Edits to a minibinder against a Lentisphaeria hydrolase

The target is a hydrolase from Lentisphaeria, possibly a single domain of it.

Target sequence: MKNFFKKKNANPITVDIPIRPLTIAIDFDGTCVEHKYPDIGKEMPGASQTLRSLALREHRLILWTCREDFPDNPEAQYLSEAIQWFKEREIPLAGINKVPVEFDFRGEVGGRKPVFDMVIDDTNFGGFPGWPTIHYTLTGMPLI

Starting binder: MFVLNKEQIRNLVKIMMFFDPETGELLDVDPDDVEKIGEDDDYDYWLAYLKKDDHPVIIRVPR

The predicted pose of the binder on its target:
Amino acid sequence: MKNFFKKKNANPITVDIPIRPLTIAIDFDGTCVEHKYPDIGKEMPGASQTLRSLALREHRLILWTCREDFPDNPEAQYLSEAIQWFKEREIPLAGINKVPVEFDFRGEVGGRKPVFDMVIDDTNFGGFPGWPTIHYTLTGMPLI
Amino acid sequence: MFVLNKEQIRNLVKIMMFFDPETGELLDVDPDDVEKIGEDDDYDYWLAYLKKDDHPVIIRVPR
């Protein structure tokens, strides 16, 4: 450890960031909102608050959804509608159904399977724990 | 797995609640004066300072 201390003879206080920032896949229907596809259901309790909190902590949120836009049907732009849901709630996304190459350890070769550190999806094998539990687990702080 | 840059550490310091492990007091760490000082297999190490008296703070970031 180099001696960069401004204060003479001070012993440094050591603190921890509890979790390094992750690349997190975020499902939409049934996870951020209630199931109502193709319509957008009611926001799941705590979803947008938790997602903003994760983005503030430098987590890379990747929208990982089966929604698509259908170019021949202006009324069937279901992916764009989901993206708008995040924009309206000020939830920055690092990607839409893909992880940008700068966050893929395989570099430009990449692959078909995206590299996620974590997947938040109501169909996860263990079930959906709810946004208050996710928030506490990932931030160490209760959702308010 | 990607190494954080200075702007990301600044943002984390702004949001984090750091407590002194000996006293339990909330530390007011200056986000605008941070610098990476090293790493090992488990952590990246960043140097920062308390706003009140420039007391040094080592921030460990899990790799």
């Amino acid at each position: 450890m180099k001696n960069f201390f401004k204060k003479k003879n001070a012993n440094p206080i050591t603190v921890d960031i509890p979790i390094r920032p992750l690349t997190i896949a975020i499902d939409f229907d049934g996870t951020c909102v209630e199931h109502k596809y193709p319509d957008i259901g009611k926001e799941m309790p705590g979803a947008s608050q938790t997602l903003r909190s994760l983005a503030l902590r430098e987590h890379r949120l990747i929208l990982w959804t089966c929604r698509e836009d259908f170019p021949d049907n202006p009324e069937a732009q279901y992916l764009s509608e989901a993206i708008q849901w995040f924009k309206e709630r000020e939830i920055p996304l690092a990607g839409i159904n893909k992880v940008p190459v700068e966050f893929d350890f395989r570099g430009e070769v990449g692959g078909r399977k995206p590299v996620f550190d974590m997947v938040i999806d109501d169909t996860n094998f263990g079930g959906f724990p709810g946004w208050p539990t996710i928030h506490y687990t990932l931030t160490g702080m209760p959702l308010i | 797995m990607f190494v954080l840059n200075k702007e990301q550490i600044r943002n984390l310091v702004k949001i984090m609640m750091f407590f002194d492990p000996e006293t339990g007091e909330l530390l007011d760490v200056d986000p605008d004066d941070v610098e990476k000082i090293g790493e090992d297999d488990d952590y990246d190490y960043w140097l920062a300072y308390l706003k009140k008296d420039d007391h040094p703070v080592i921030i460990r970031v899990p790799r």

All structures and binding effects described here are computed rather than measured.

Trial 1 makes the binder edits L12K and M16L. L12, in helix 1, rests against target R57 and E58, and the loop residue M16 against target I17 and P18. The bottom line is much poorer predicted binding. The binder shifts, both new residues touch target I17, and binder L4 loses target P21. A charged lysine may be ill suited beside an isoleucine.

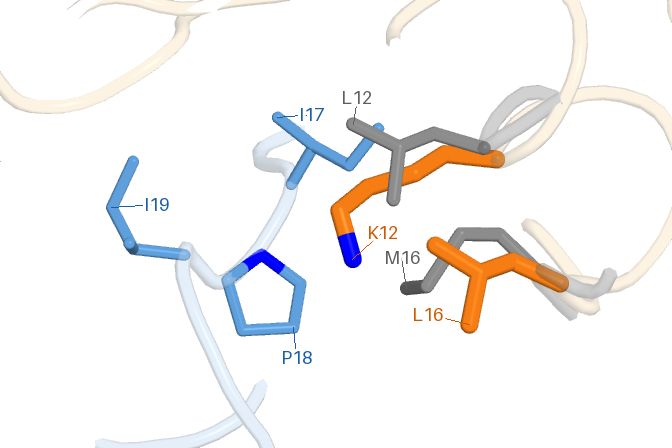
L12K and M16L near target I17, P18 and I19, overlaid in the new pose, with old side chains gray, new ones orange and target residues blue. Throughout, dashed lines are the polar contacts of just the one model drawn; some don't hold up in repeat predictions, and the text doesn't count them.

Trial 2 combines D20E, L47M and L50F. Binder D20 (loop) and L50 (strand 2) graze target I13, while L47 makes no steady contact. Carrying these edits, the binder is impaired in predicted binding relative to the current lead, still the starting design. F50 settles against I13, but binder L27 loses that contact and binder D33 its salt bridge to target K6. The larger ring may displace useful neighbors.

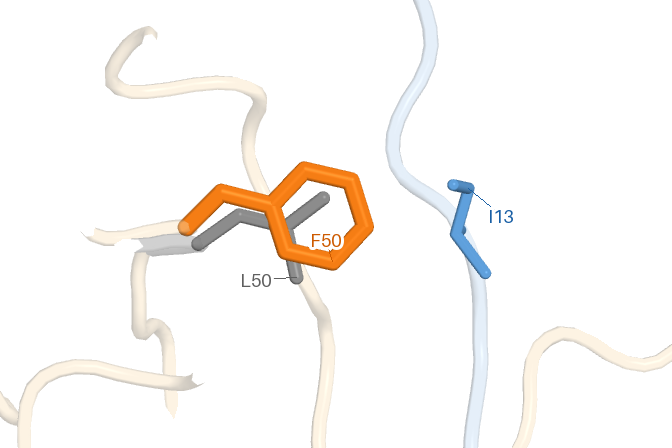
L50F beside target I13.

Trial 3 pairs F18Y with I59L. Binder F18, in a loop, and I59, in strand 3, both lie against target V15 and I17. Predicted binding with this pair worsens sharply, and no reliable pose emerges. This greasy patch may reject tyrosine's hydroxyl, or the strand may need isoleucine's β-branching.

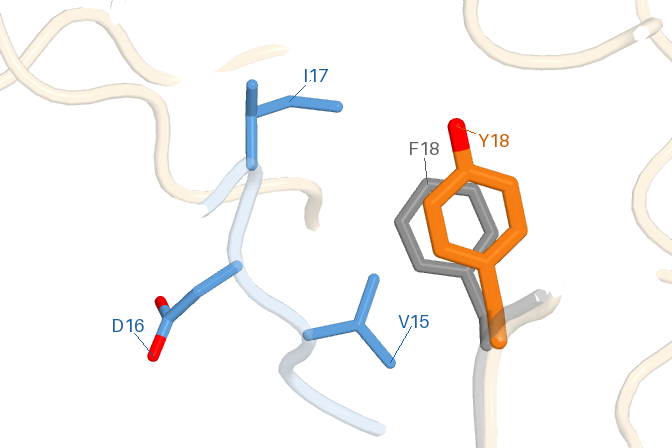
F18Y overlaid on the lead's pose, near target V15, D16 and I17.

Trial 4 introduces P56G and V57A in strand 3. P56 contacts target A10 and P12 and pairs with the backbone of target I13, while V57 touches target V15. For this variant, the interface is predicted to bind far worse. Its placement is uncertain, but smaller side chains and a flexible glycine plausibly loosen the strand pairing.

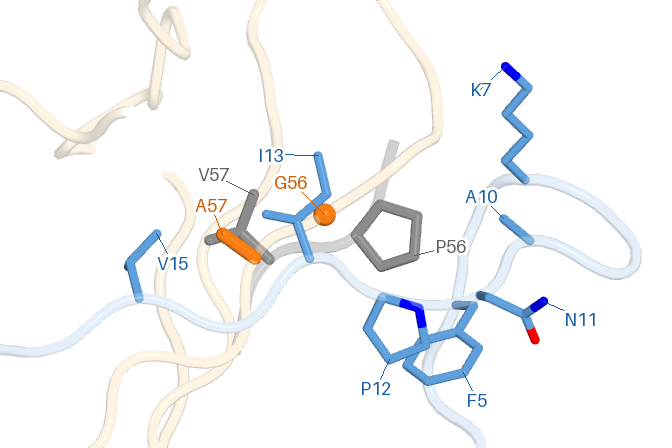
P56G and V57A overlaid on the lead's pose, along target A10 to I13 and V15.

Trial 5 tests Q8R, N11F and L47V. Binder Q8 and N11, in helix 1, meet target E58, N11 through a hydrogen bond; L47 has no steady partner. In their presence, modelled binding appears greatly diminished. R8 hydrogen-bonds to the backbone of target T137, F11 leans on that residue, and V47 reaches target F5. These gains apparently fail to offset lost contacts, including that of binder F2 with target F103.

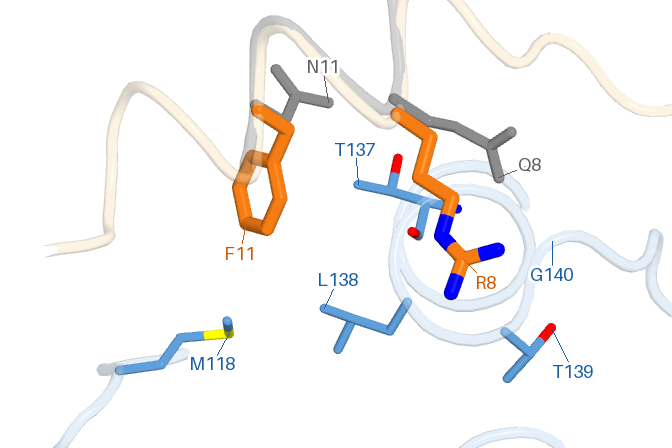
Q8R and N11F overlaid in the new pose, near target M118 and T137 to G140.

Trial 6 brings together Q8H, D54G and R60W. Q8 touches target E58, and D54, in strand 3, target K6. R60 pairs with the backbone of target V15 and I17 and forms a salt bridge with target D16. Here predicted binding suffers badly, with no dependable pose. Bulky, neutral tryptophan is a plausible culprit beside the acidic D16, though it is not tested alone.

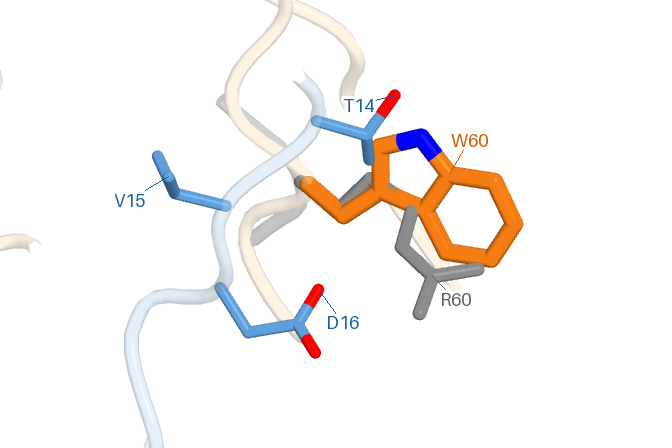
R60W overlaid on the lead's pose, beside target T14, V15 and D16.

Trial 7 makes N11Q and D54N, where binder N11 hydrogen-bonds to target E58 and D54 touches target K6. The bottom line is far poorer computed binding. The binder moves, leaving Q11 only brushing target P129 and T137, while N54 stays against K6. Losing the E58 bond may matter, although the contacts do not explain so large a drop.

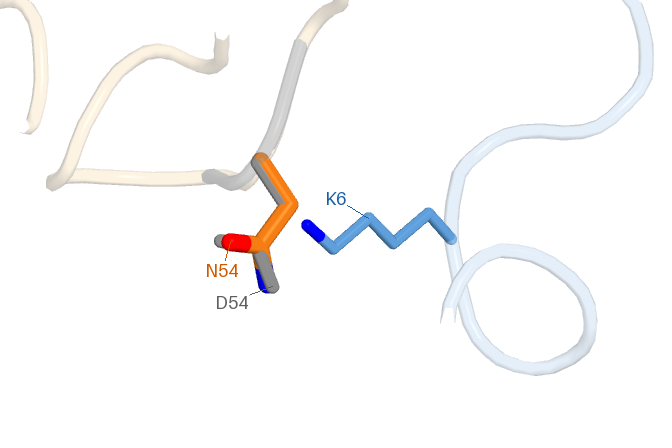
D54N overlaid in the new pose, beside target K6.

Trial 8 combines F18A and R60Q. F18 covers target V15 and I17, and R60 pairs its charge with target D16. Carrying both edits, the binder is predicted to be severely impaired relative to the current lead. No pose is convincing. Alanine probably leaves the hydrophobic patch uncovered, while glutamine offers D16 no countercharge.

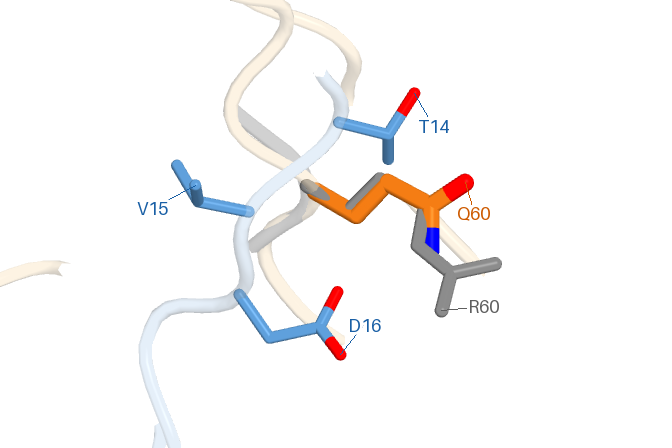
R60Q overlaid on the lead's pose, beside target T14, V15 and D16.

Trial 9 changes two loop residues with F19P and D53Y. F19 grazes target V15, and D53 forms a salt bridge with target K7. Predicted binding with these edits worsens. P19 has no steady partner and Y53 only skims K7, so the lost charge pair is a likely cost, perhaps alongside proline's constraint on the loop.

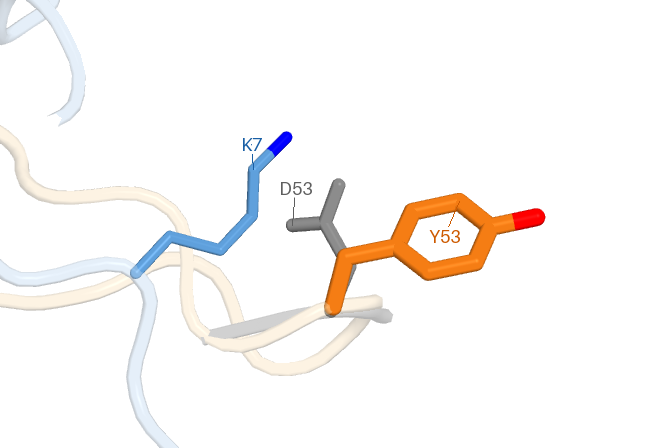
D53Y beside target K7.

Trial 10 applies F18H, L27F and P62D. F18 lies on target V15 and I17, the loop residue L27 on target I13, and P62, in strand 3, on I17. For this variant, the interface is expected to bind much worse, and the binder cannot be placed reliably. Polar histidine and charged aspartate seem poor partners for these aliphatic side chains.

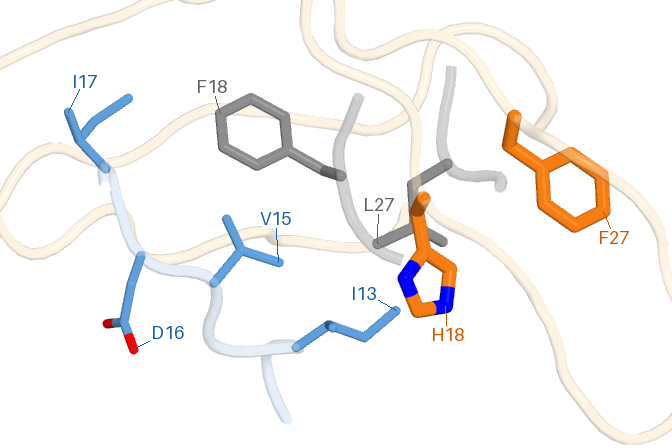
F18H and L27F overlaid on the lead's pose, near target I13 and V15 to I17.

Trial 11 pairs L12N with I59M. L12 contacts target R57 and E58, and I59 target V15 and I17. With these present, modelled binding appears heavily diminished. No trustworthy pose results. As in trials 1 and 3, a polar residue at 12 or loss of β-branching at 59 could be responsible.

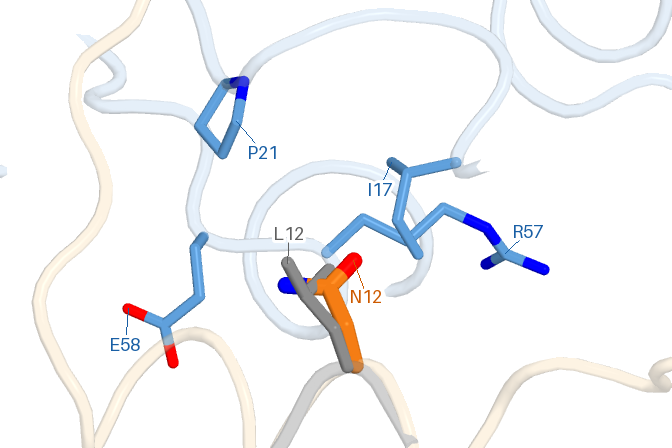
L12N overlaid on the lead's pose, among target I17, P21, R57 and E58.

Trial 12 makes D20I and P62I. D20 brushes target I13, and P62 sits against target I17. On this pair, the prediction is that binding suffers greatly, with the pose left uncertain. Since variants with either aspartate or isoleucine at 62 fare poorly, proline's shape may matter more than hydrophobicity alone.

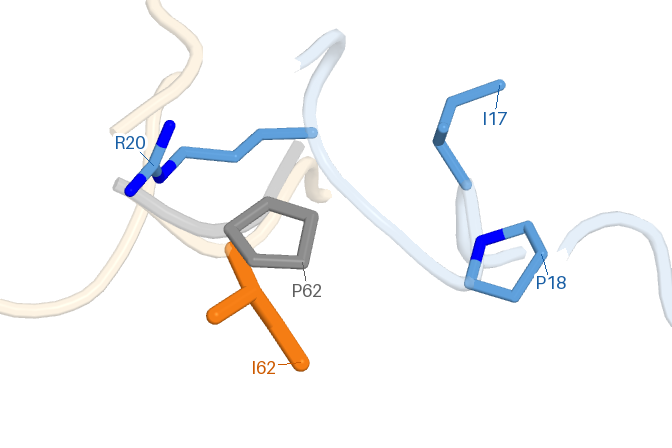
P62I overlaid on the lead's pose, near target I17, P18 and R20.

Trial 13 tests F2R and H55Q. F2, in the N-terminal loop, lies against target E102, F103 and D104. H55, in strand 3, touches target I13 and hydrogen-bonds to the backbone of target N11. The bottom line is improved predicted binding, and this variant becomes the current lead. Q55 keeps both interactions, while R2 only grazes target T137 and G140. The binder repositions, and helix 1 gives up its hydrogen bond to target E58: binder Q8 now meets target Y136, and binder I15 touches target M118 and pairs with the backbone of target V119. This new seating probably explains the gain.

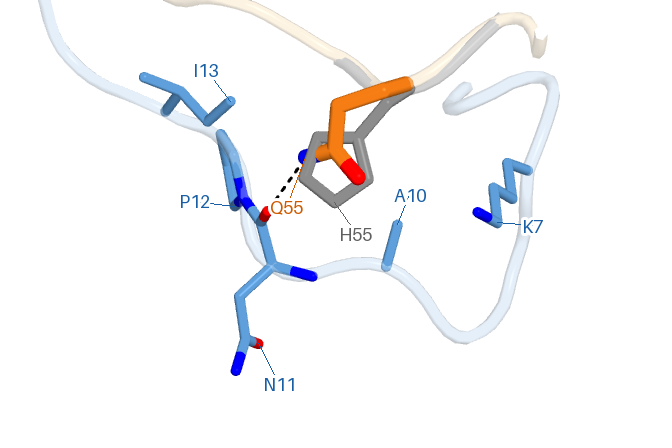
H55Q overlaid in the new pose, near target K7 and A10 to I13.

Trial 14 adds I15M, D54G and V57I. I15, in helix 1, contacts target M118, F125 and L138; D54 touches target K6, and V57 target I13 and V15. Carrying these edits, the binder is greatly improved in predicted binding and becomes the current lead. M15 keeps the earlier contacts and also reaches target I120 and I134. G54 merely skims target K6 and K7, I57 retains I13, and binder R2 gains a hydrogen bond to target Y136. Long, flexible methionine probably fills the hydrophobic pocket better, though its share is not isolated.

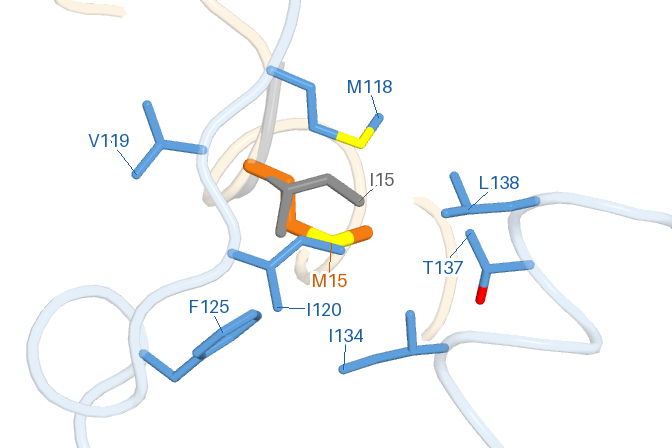
I15M among target M118, V119, I120, F125, I134, T137 and L138.

Trial 15 introduces R2M, Q8E and F18Y. R2 and Q8 both contact target Y136, R2 with a hydrogen bond, and F18 covers target V15 and I17. Predicted binding with this set worsens sharply, and no pose is reliable. Methionine cannot replace arginine's side-chain bond, and F18Y again accompanies a steep loss, suggesting that its hydroxyl is unwelcome.

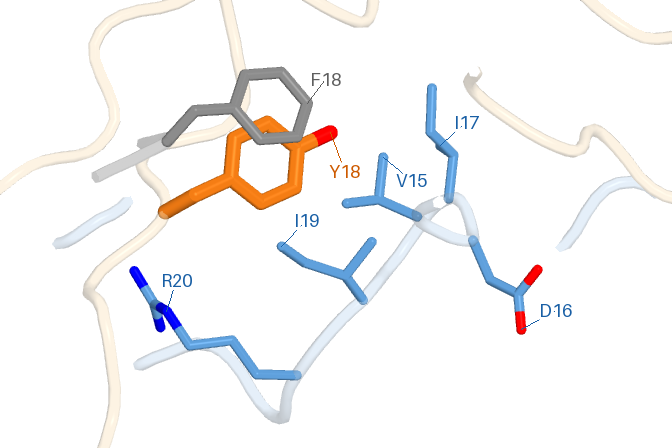
F18Y near target V15, D16, I17, I19 and R20.

Trial 16 combines L47F and R60K. L47 has no steady contact, while R60 touches target T14 and forms the salt bridge with target D16. For this variant, the interface is predicted to bind about the same, so the current lead stays. F47 reaches target P12. K60 keeps the packing and backbone pairing without the salt bridge, and binder R2 loses its hydrogen bond. The bridge may be dispensable while the positive charge remains, or F47 may compensate.

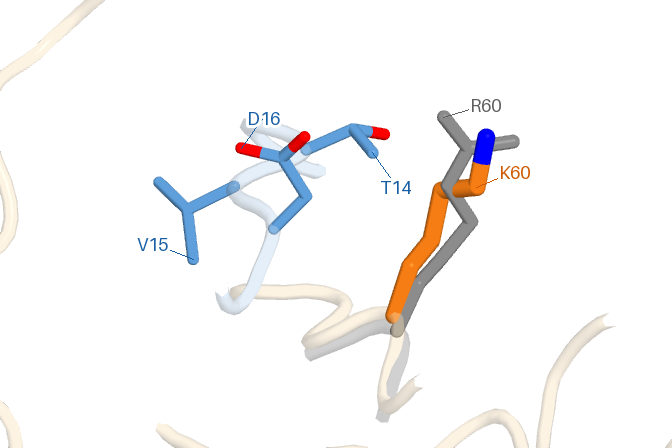
R60K beside target T14, V15 and D16.

The best design overall comes from trial 14 and carries F2R, I15M, D54G, H55Q and V57I. It is predicted to bind far better than the starting design, with a confidently modelled interface.

Final binder: MRVLNKEQIRNLVKMMMFFDPETGELLDVDPDDVEKIGEDDDYDYWLAYLKKDGQPIIIRVPR

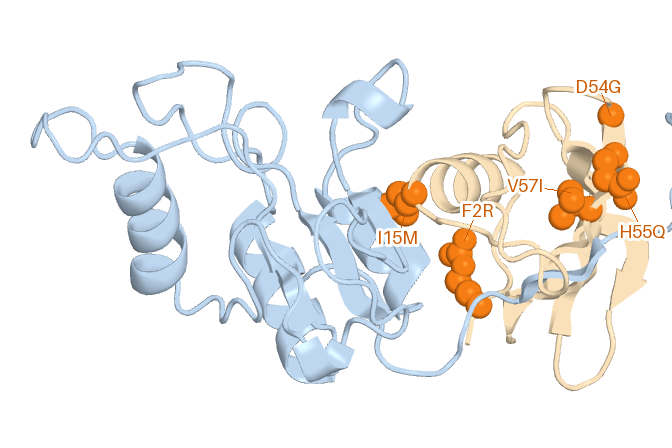
The final complex, with the target pale blue, the binder pale orange and the changed side chains as orange spheres.

Against this target, the predictions favor a binder strand that pairs with the backbone of target I13, V15 and I17, with proline at binder positions 56 and 62, isoleucine at 57 to 59, and arginine or perhaps lysine at 60 facing target D16. They favor phenylalanine at 18 over target V15 and I17, leucine at 12, and methionine at 15 in the pocket lined by target M118, I120, F125, I134 and L138. At the edges, binder R2 and Q8 meet target Y136, Q55 bonds to the backbone of target N11, and binder D33 and D53 complement target K6 and K7. Changes to avoid are polar residues at 12, 18 or 62, a smaller side chain at 18, trimming of 56 and 57, and loss of the charge at 53 or 60. Because every trial combines edits, these preferences remain inferences.